Designing a minibinder for a bacterial acyltransferase

The target, an acyltransferase from Pseudomonadota: MVIAGNGLLQIGDGTTINEGCRISAFHDVRIGAGCLFAPGVSVLDIDHRFDARDVPIKDQGYRTAPVVIGDEVWLGANAVVVRGVRIGRGAIVGANSVVTRDVPDYAIVGGVPARLLRMRPE

The starting design, a minibinder of 88 residues: MVIRIDSFEEFPDRVELEADLRIGDLRLRIRAVLRDGRVRLRIRRGGEELEMEPSELDSSEFSRKELRMLRLAVRVFRDHVEFGLRSQ

A model of the two together, with the target as the first chain:
């Protein structure tokens, strides 16, 4: 075993994951029930370290952090969710967005990096 | 579905991984062999064992939901191999 230790992926009932989606589960990725993943979504729980300038990035190792996606989340086409992010229940992530920070329940976010656009109506 | 990858071995000509996979009440042990961009699967269900490529997965052995989840699992396995080996 090299760097790929135990990995866990959980996906709740009724979640639809369309073509082209990629999920990296080197630590923990937990996805709730009833989510909609549009085509091309990426969920990544790992990335390269890069703190040392005098070492090539490929030689600096990795870091992981869990990704948690709540129930009934809609991830737009080609959205990216990076390690350590929690996306709240009912949130919507716009197409082509990169989510680098936690998203509150029922929030609509978008952009690179994703920012709050508004909340879903009550 | 739950996927737990708990064995990963690199050989000169291939990569092998093993994982437990659960889809509802279905429990599988999967050994995936990745060689030259191709994947072969050894799927153990209870005392039965199936050996196939992902393209051979069909409804004769698995429900439609199970097939969708198995195909996703294969993509996860490929990603696990690609990312896990690049810096070693």

The binder meets the site with a strand and a helix. Its first strand forms backbone hydrogen bonds with target G7, L9 and I11, while its helix lies across target I17, R22, F26, I46 and Y62. All structures and binding effects here are computed, not measured.

Each variant is built on the reference, the best design so far, and compared with it. Residues belong to the binder unless marked as the target's.

1. Problem: What do K65->R, H80->M, F83->E and S87->V do together? K65 has no lasting contact, H80 rests on target F26, F83 lies against target F26, I46 and Y62, and S87 hydrogen-bonds to that tyrosine. Solution: The variant ranks lower, and its position on the target becomes uncertain. A charged glutamate in a hydrophobic patch is a plausible cause, though no mutation is isolated.

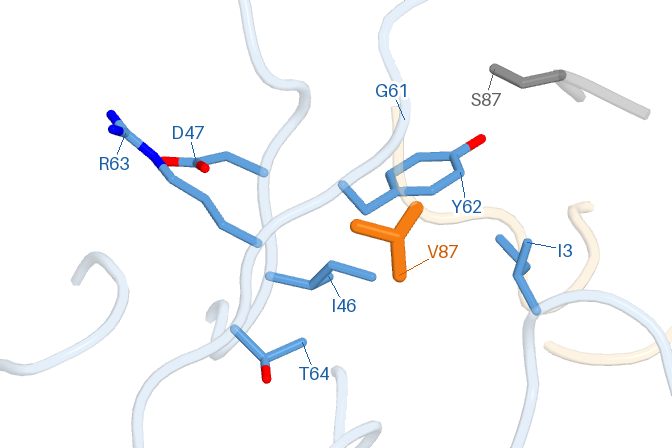
S87->V near target I46 and Y62, with the variant laid onto the earlier pose, the old side chain gray, the new one orange and target residues blue. Dashes in these pictures mark polar contacts in a single prediction; the discussion ignores those that don't recur across predictions.

2. Problem: How do R68->Q and E82->R fare? R68 grazes target I17, and E82 has no regular partner. Solution: The calculation sees little difference. Q68 makes no lasting contact, and R82 puts a positive charge near target R22. Any repulsion seems small, perhaps screened by water.

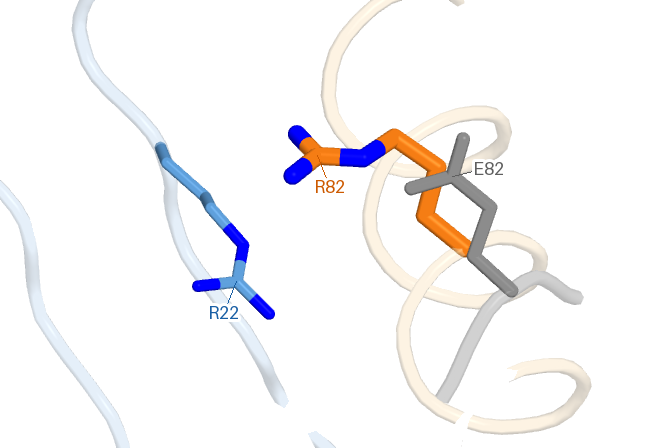
E82->R beside target R22.

3. Problem: What happens with Q88->L, at a final residue that holds on to nothing in the target? Solution: The ranking is essentially unchanged. L88 leans on target I3 and Y62, and its backbone hydrogen-bonds to the tyrosine. Contacts at a mobile chain end may be worth little.

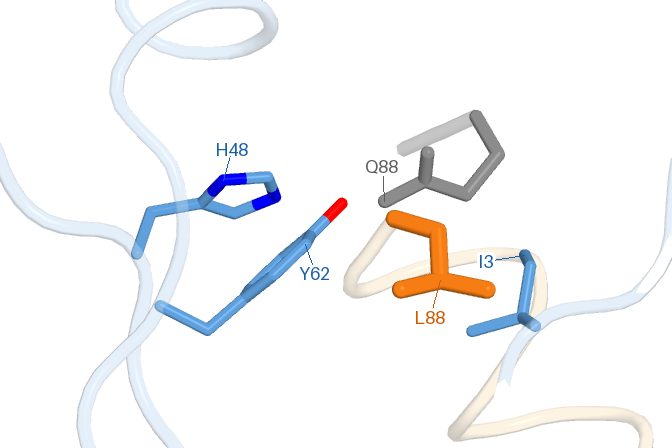
Q88->L near target I3, H48 and Y62, with the old binder laid onto the new pose.

4. Problem: What about R4->E, R68->I, D79->E and G84->N? R4 lies against target L8, R68 brushes target I17, D79 forms a salt bridge with target R22, and G84 has no stable contact. Solution: The set is strongly disfavored by the calculation, which finds no reliable binding arrangement. The charge reversal at position 4 or crowding at 79 and 84 could be responsible.

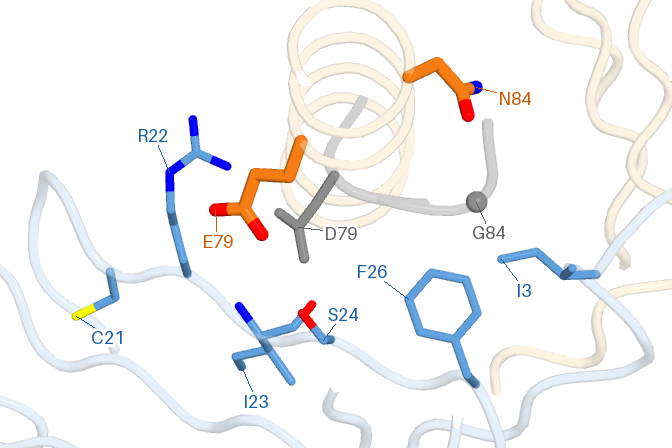
D79->E and G84->N near target R22, S24 and F26, with the variant laid onto the earlier pose.

5. Problem: Does L72->I matter, where the leucine sits against target I17? Solution: It is predicted to improve binding, and becomes the reference. I72 keeps the same partner, while S87 loses its packing against target Y62. Isoleucine branches closer to the backbone and may fit this hydrophobic spot more snugly, but the contacts alone do not explain the gain.

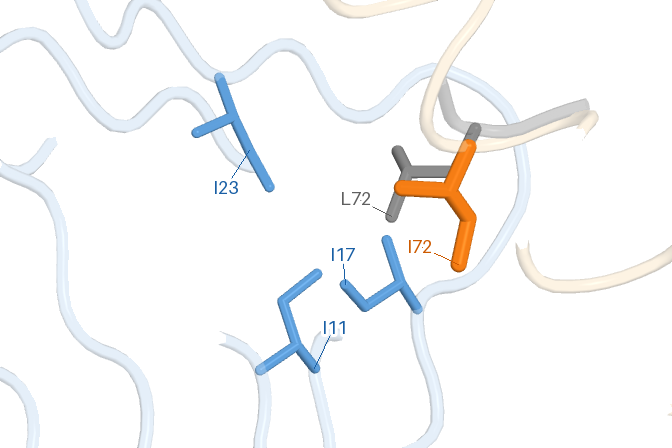
L72->I among target I11, I17 and I23.

6. Problem: What does G84->V do at a helix position that only skims target F26? Solution: The variant scores level with the reference. V84 reaches target I3 and F26, K65 gains a salt bridge to target D13, and S87 settles against target Y62 again. There appears to be room for valine, without a clear reward.

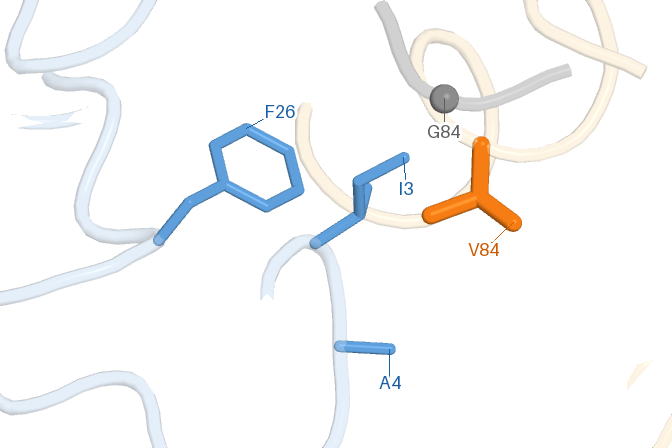
G84->V next to target I3 and F26.

7. Problem: How does D79->S fare, given that the aspartate both rests on target R22 and pairs with its charge? Solution: The predicted effect is neutral. S79 still touches the arginine. Meanwhile R75 hydrogen-bonds to the backbone of target I17, V76 meets target L9, and S87 hydrogen-bonds to target Y62. The salt bridge seems dispensable, or these contacts offset its loss.

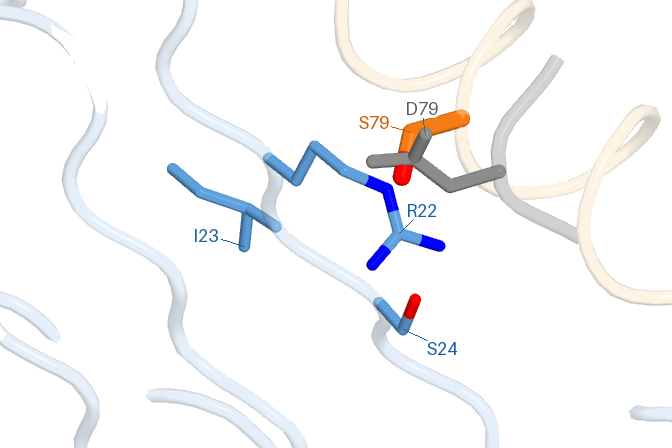
D79->S by target R22, I23 and S24.

8. Problem: What follows from F83->R and R86->K? F83 covers target F26, I46 and Y62, whereas R86 only grazes the tyrosine. Solution: The pair ranks far lower, with no dependable placement of the binder. Both variants that put a charge at 83 have lost ground, suggesting that this patch prefers a hydrophobic ring, although neither changes that position alone.

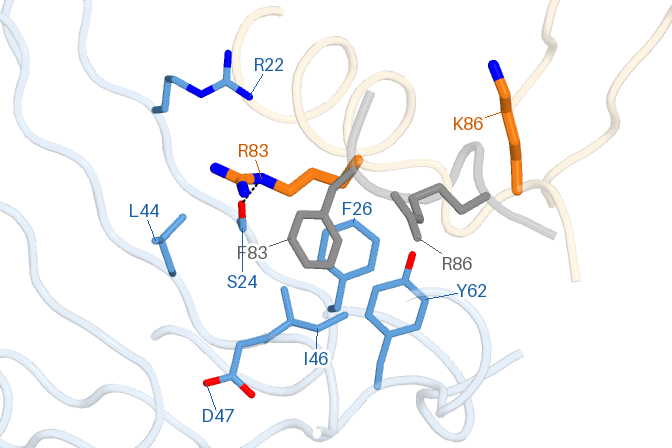
F83->R and R86->K near target F26, I46 and Y62.

9. Problem: Does F11->Y register, at a strand position in faint contact with target M1? Solution: The calculation is indifferent. Y11 has no persistent partner on the target, so its added hydroxyl probably lies outside the interface.

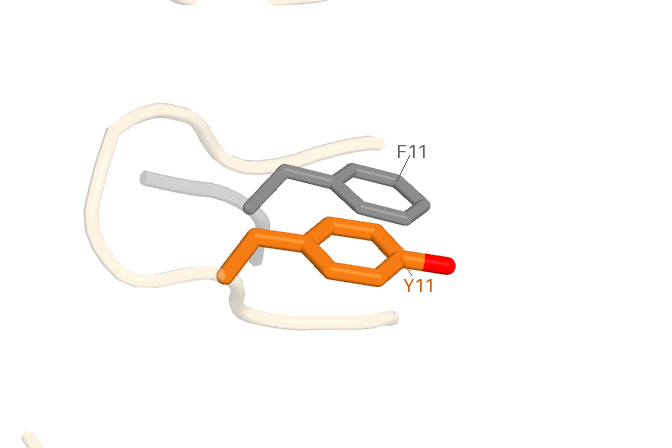
F11->Y, with no target residue close enough to be drawn.

10. Problem: What is the effect of E10->P, E49->V, L50->F and R86->H? E10 brushes target M1 and V2, R86 brushes target Y62, and the other two sit apart from the interface on the fifth strand. Solution: The variant scores below the reference. P10 rests on target V2 and H86 skims target M1. R4, R68 and H80 gain contacts, but I72 leaves target I17. That loss may matter, as may proline's lack of a backbone NH in a strand.

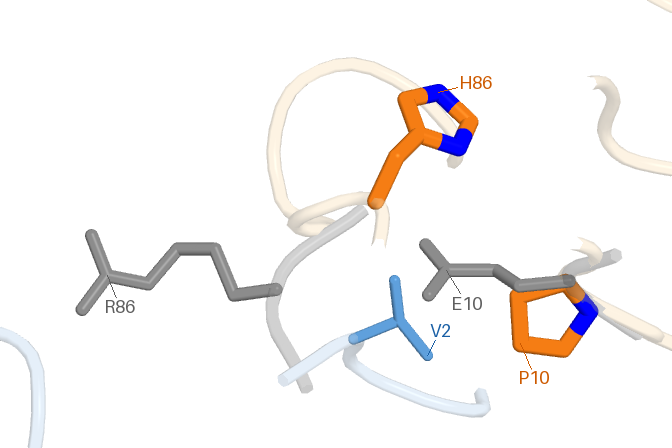
R86->H and E10->P with target V2, the old binder laid onto the new pose.

11. Problem: How do M69->W and R75->M perform? Both are on the helix, where M69 makes no lasting contact and R75 just reaches target C21. Solution: The pair is favored by the calculation and is carried forward. W69 lies over target I11 and G12, M75 meets target I23, and V76 touches target L9, although R86 now approaches the positive charge of target R22. Added hydrophobic burial is the likely benefit, and either mutation could supply it.

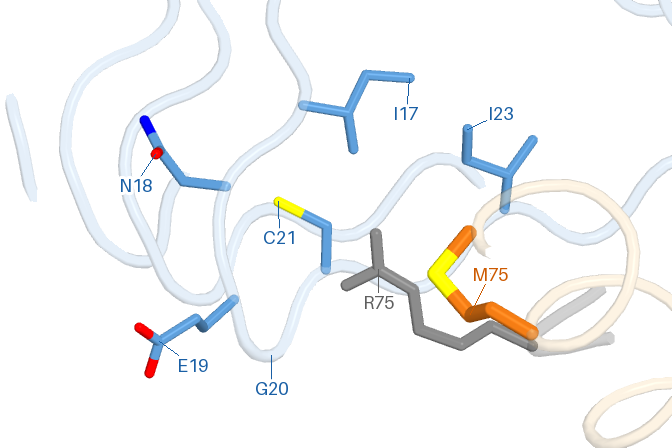
M69->W's partner mutation, R75->M, near target I17, C21 and I23.

12. Problem: What comes of V2->I, E49->V, D79->S and S87->H? V2 sits against target Q10, E49 is away from the interface, D79 pairs with target R22, and S87 touches target Y62. Solution: The variant ranks higher and becomes the reference. I2 and H87 keep their predecessors' partners, and V49 remains uninvolved. S79 nestles against target R22 and I23, hydrogen-bonding to the latter's backbone. M75 also reaches target R22, while F83 loses a contact with target I3. A small residue at 79 may let the helix sit closer, but serine alone was neutral earlier, so the credit stays with the set.

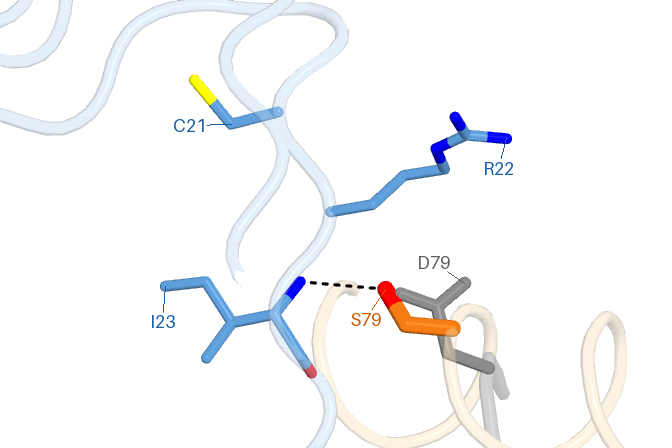
D79->S against target C21, R22 and I23.

13. Problem: What do I5->N and H80->I bring? I5 pairs its backbone with target N6 and G7. H80 lies against target S24 and F26 and hydrogen-bonds to the backbone of target A25. Solution: They are predicted to impair binding severely. N5 keeps only the pairing with target G7, and I80 only the contact with target F26. Isoleucine cannot replace histidine's side-chain hydrogen bonding, and asparagine is a poorer strand former than isoleucine, so either could contribute.

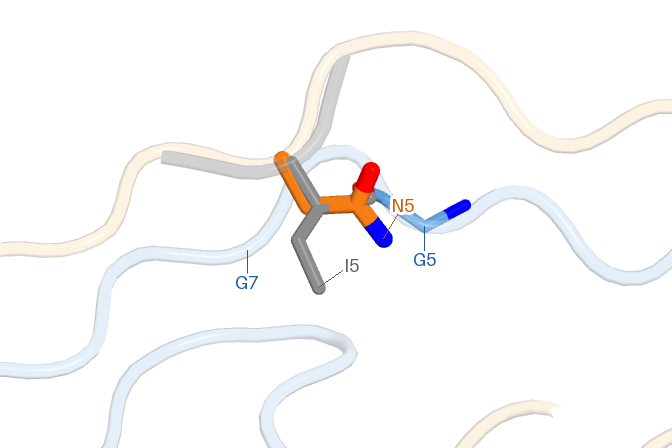
I5->N near target G5 and G7.

14. Problem: How do M1->Y and E10->I compare with the reference? M1 pairs its backbone with target I11, and E10 grazes target M1. Solution: The predicted effect is negative. Y1 keeps the pairing and reaches target D13, and I10 stays marginal. I5 and F8 gain contacts, but I2, I72 and V76 lose theirs with target Q10, I17 and L9. The binder seems to shift at the expense of its hydrophobic seating.

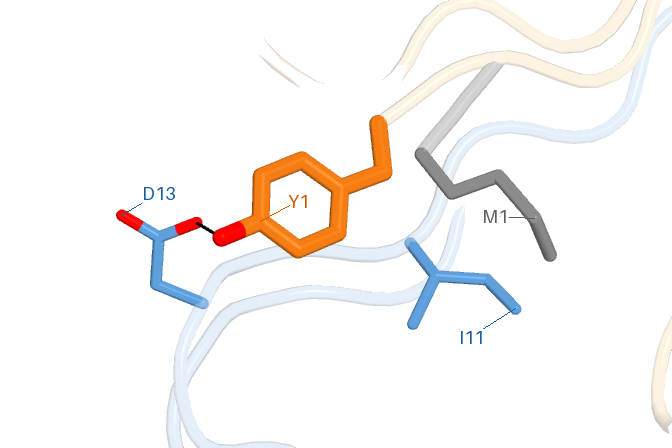
M1->Y beside target I11 and D13.

15. Problem: What does G84->V do in the present reference, where the glycine lightly touches target I3? Solution: The ranking again hardly moves. V84 meets target M1, I3 and F26, F83 regains target I3, and the H87 backbone hydrogen-bonds to target Y62. The contacts do not explain why no benefit follows.

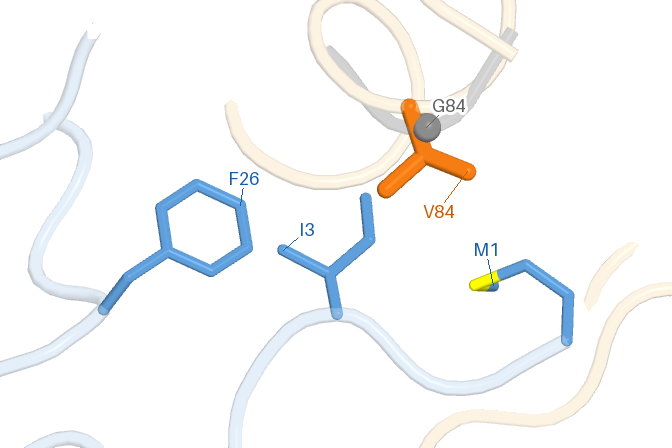
G84->V among target M1, I3 and F26.

16. Problem: What about D6->N and M75->L? D6 skims target G5 and N6, while M75 stretches along target C21, R22 and I23. Solution: The variant scores on a par with the reference. The new asparagine is as peripheral as the aspartate, and L75 retains only target C21. Methionine's longer reach may not be essential.

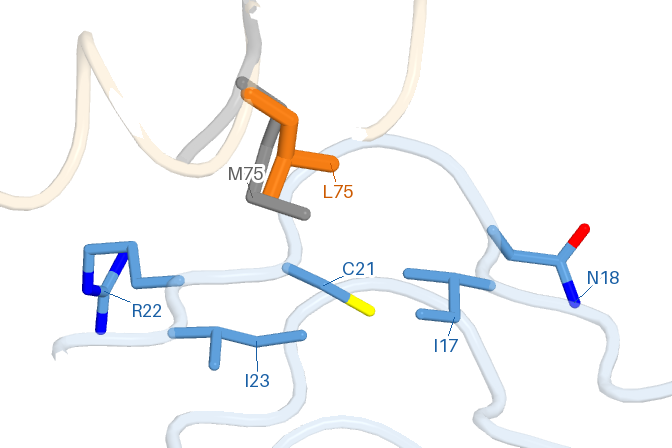
M75->L near target C21, R22 and I23.

17. Problem: What happens with M1->I and V76->W? M1 is backbone-paired with target I11, and V76 rests on target L9. Solution: The variant scores far below the reference, and no trustworthy complex emerges. Isoleucine can make the same backbone bonds as methionine, so suspicion falls on the tryptophan, which may be too bulky for the space beside target L9.

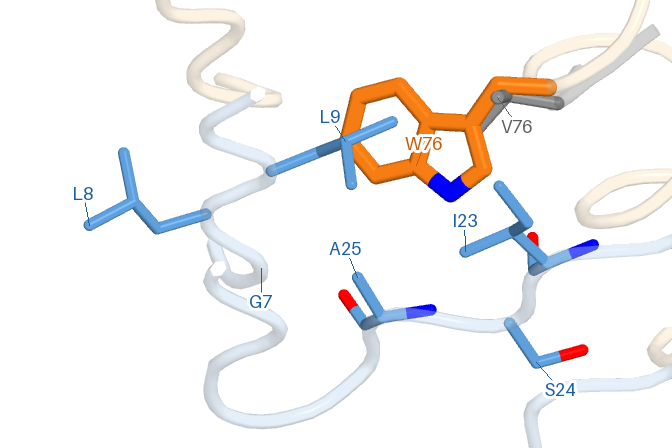
V76->W near target L9, I23 and A25.

18. Problem: How do I5->N, D6->N, F8->L and H80->F fare? I5 pairs with target N6 and G7, D6 brushes target G5 and N6, and F8 lies against target I3. H80 touches target S24 and F26 and hydrogen-bonds to target A25. Solution: The combination is disfavored by the calculation. N5 loses the pairing with target N6 but bonds to the backbone of target A25, position 6 stays peripheral, and L8 adds backbone pairing with target I3. F80 rests on target A25 and F26 without a hydrogen bond, and M75 trades target R22 and I23 for I17. As in variant 13, positions 5 and 80 change together, so their effects cannot be separated.

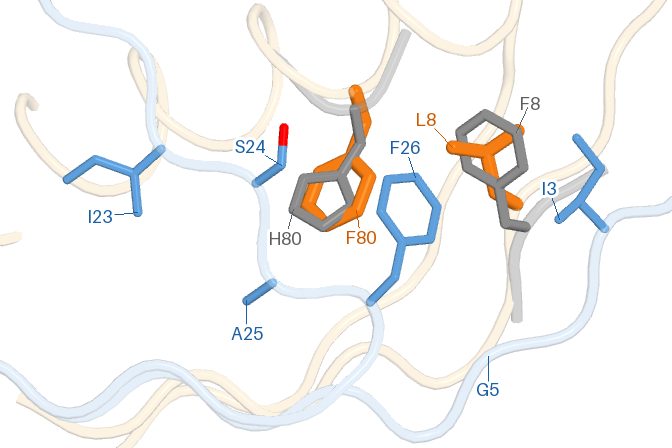
H80->F and F8->L near target I3, A25 and F26.

19. Problem: What do G84->V and L85->A do together? G84 grazes target I3, and L85 has no regular contact with the target. Solution: The predicted effect is positive, and both are kept. V84 sits against target I3 and F26, and the S79 backbone gains a hydrogen bond to target S24. Valine alone was neutral on this same reference, which points to A85 or to the pairing. A85 makes no lasting target contact, so it may act indirectly, perhaps through alanine's preference for helices.

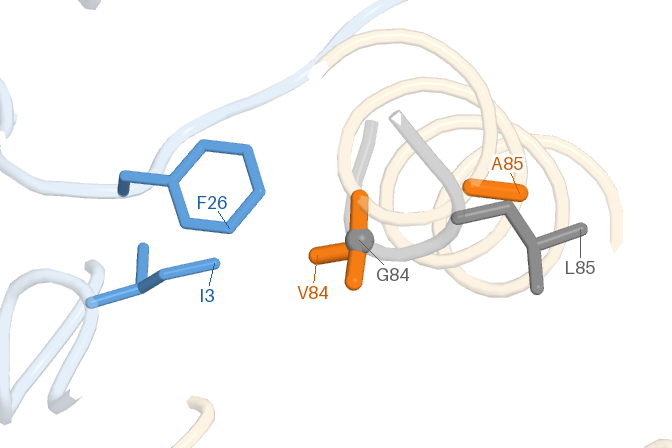
G84->V and L85->A with target I3 and F26.

Variant 19 is the best design overall. It ranks far above the start, and its interface is predicted with confidence. It carries V2->I, E49->V, M69->W, L72->I, R75->M, D79->S, G84->V, L85->A and S87->H.

The final sequence: MIIRIDSFEEFPDRVELEADLRIGDLRLRIRAVLRDGRVRLRIRRGGEVLEMEPSELDSSEFSRKELRWLRIAVMVFRSHVEFVARHQ

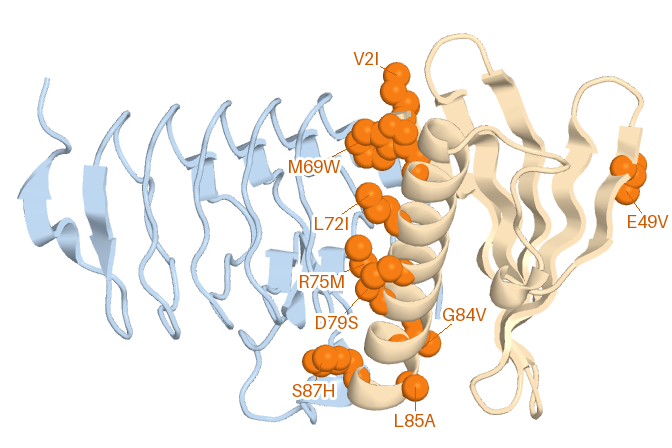
The final complex, with the target pale blue, the binder pale orange and side chains that differ from the start as orange spheres.

What does this target want from a binder? The predictions favor a strand whose positions 1, 3 and 5 pair by their backbones with target I11, L9 and G7, backed by a helix with a mostly hydrophobic face. That face has tryptophan at 69 over target I11 and G12, isoleucine at 72 against target I17, methionine or leucine at 75, and a compact valine at 76 beside target L9. The preference for I72 is the one gain traced to a lone mutation.

Farther along, the predictions favor side chains that can hydrogen-bond to the target's backbone: a small serine at 79 for target I23 and histidine at 80 for target A25. A salt bridge from 79 is optional. F83 covers target F26, I46 and Y62, H87 sits by target H48 and Y62, and valine at 84 is favored when alanine follows it.

The changes to avoid, all inferred from variants with several mutations, are a charge at 83, a bulky ring at 76, asparagine at 5 combined with a nonpolar residue at 80, and anything that draws I72 away from target I17.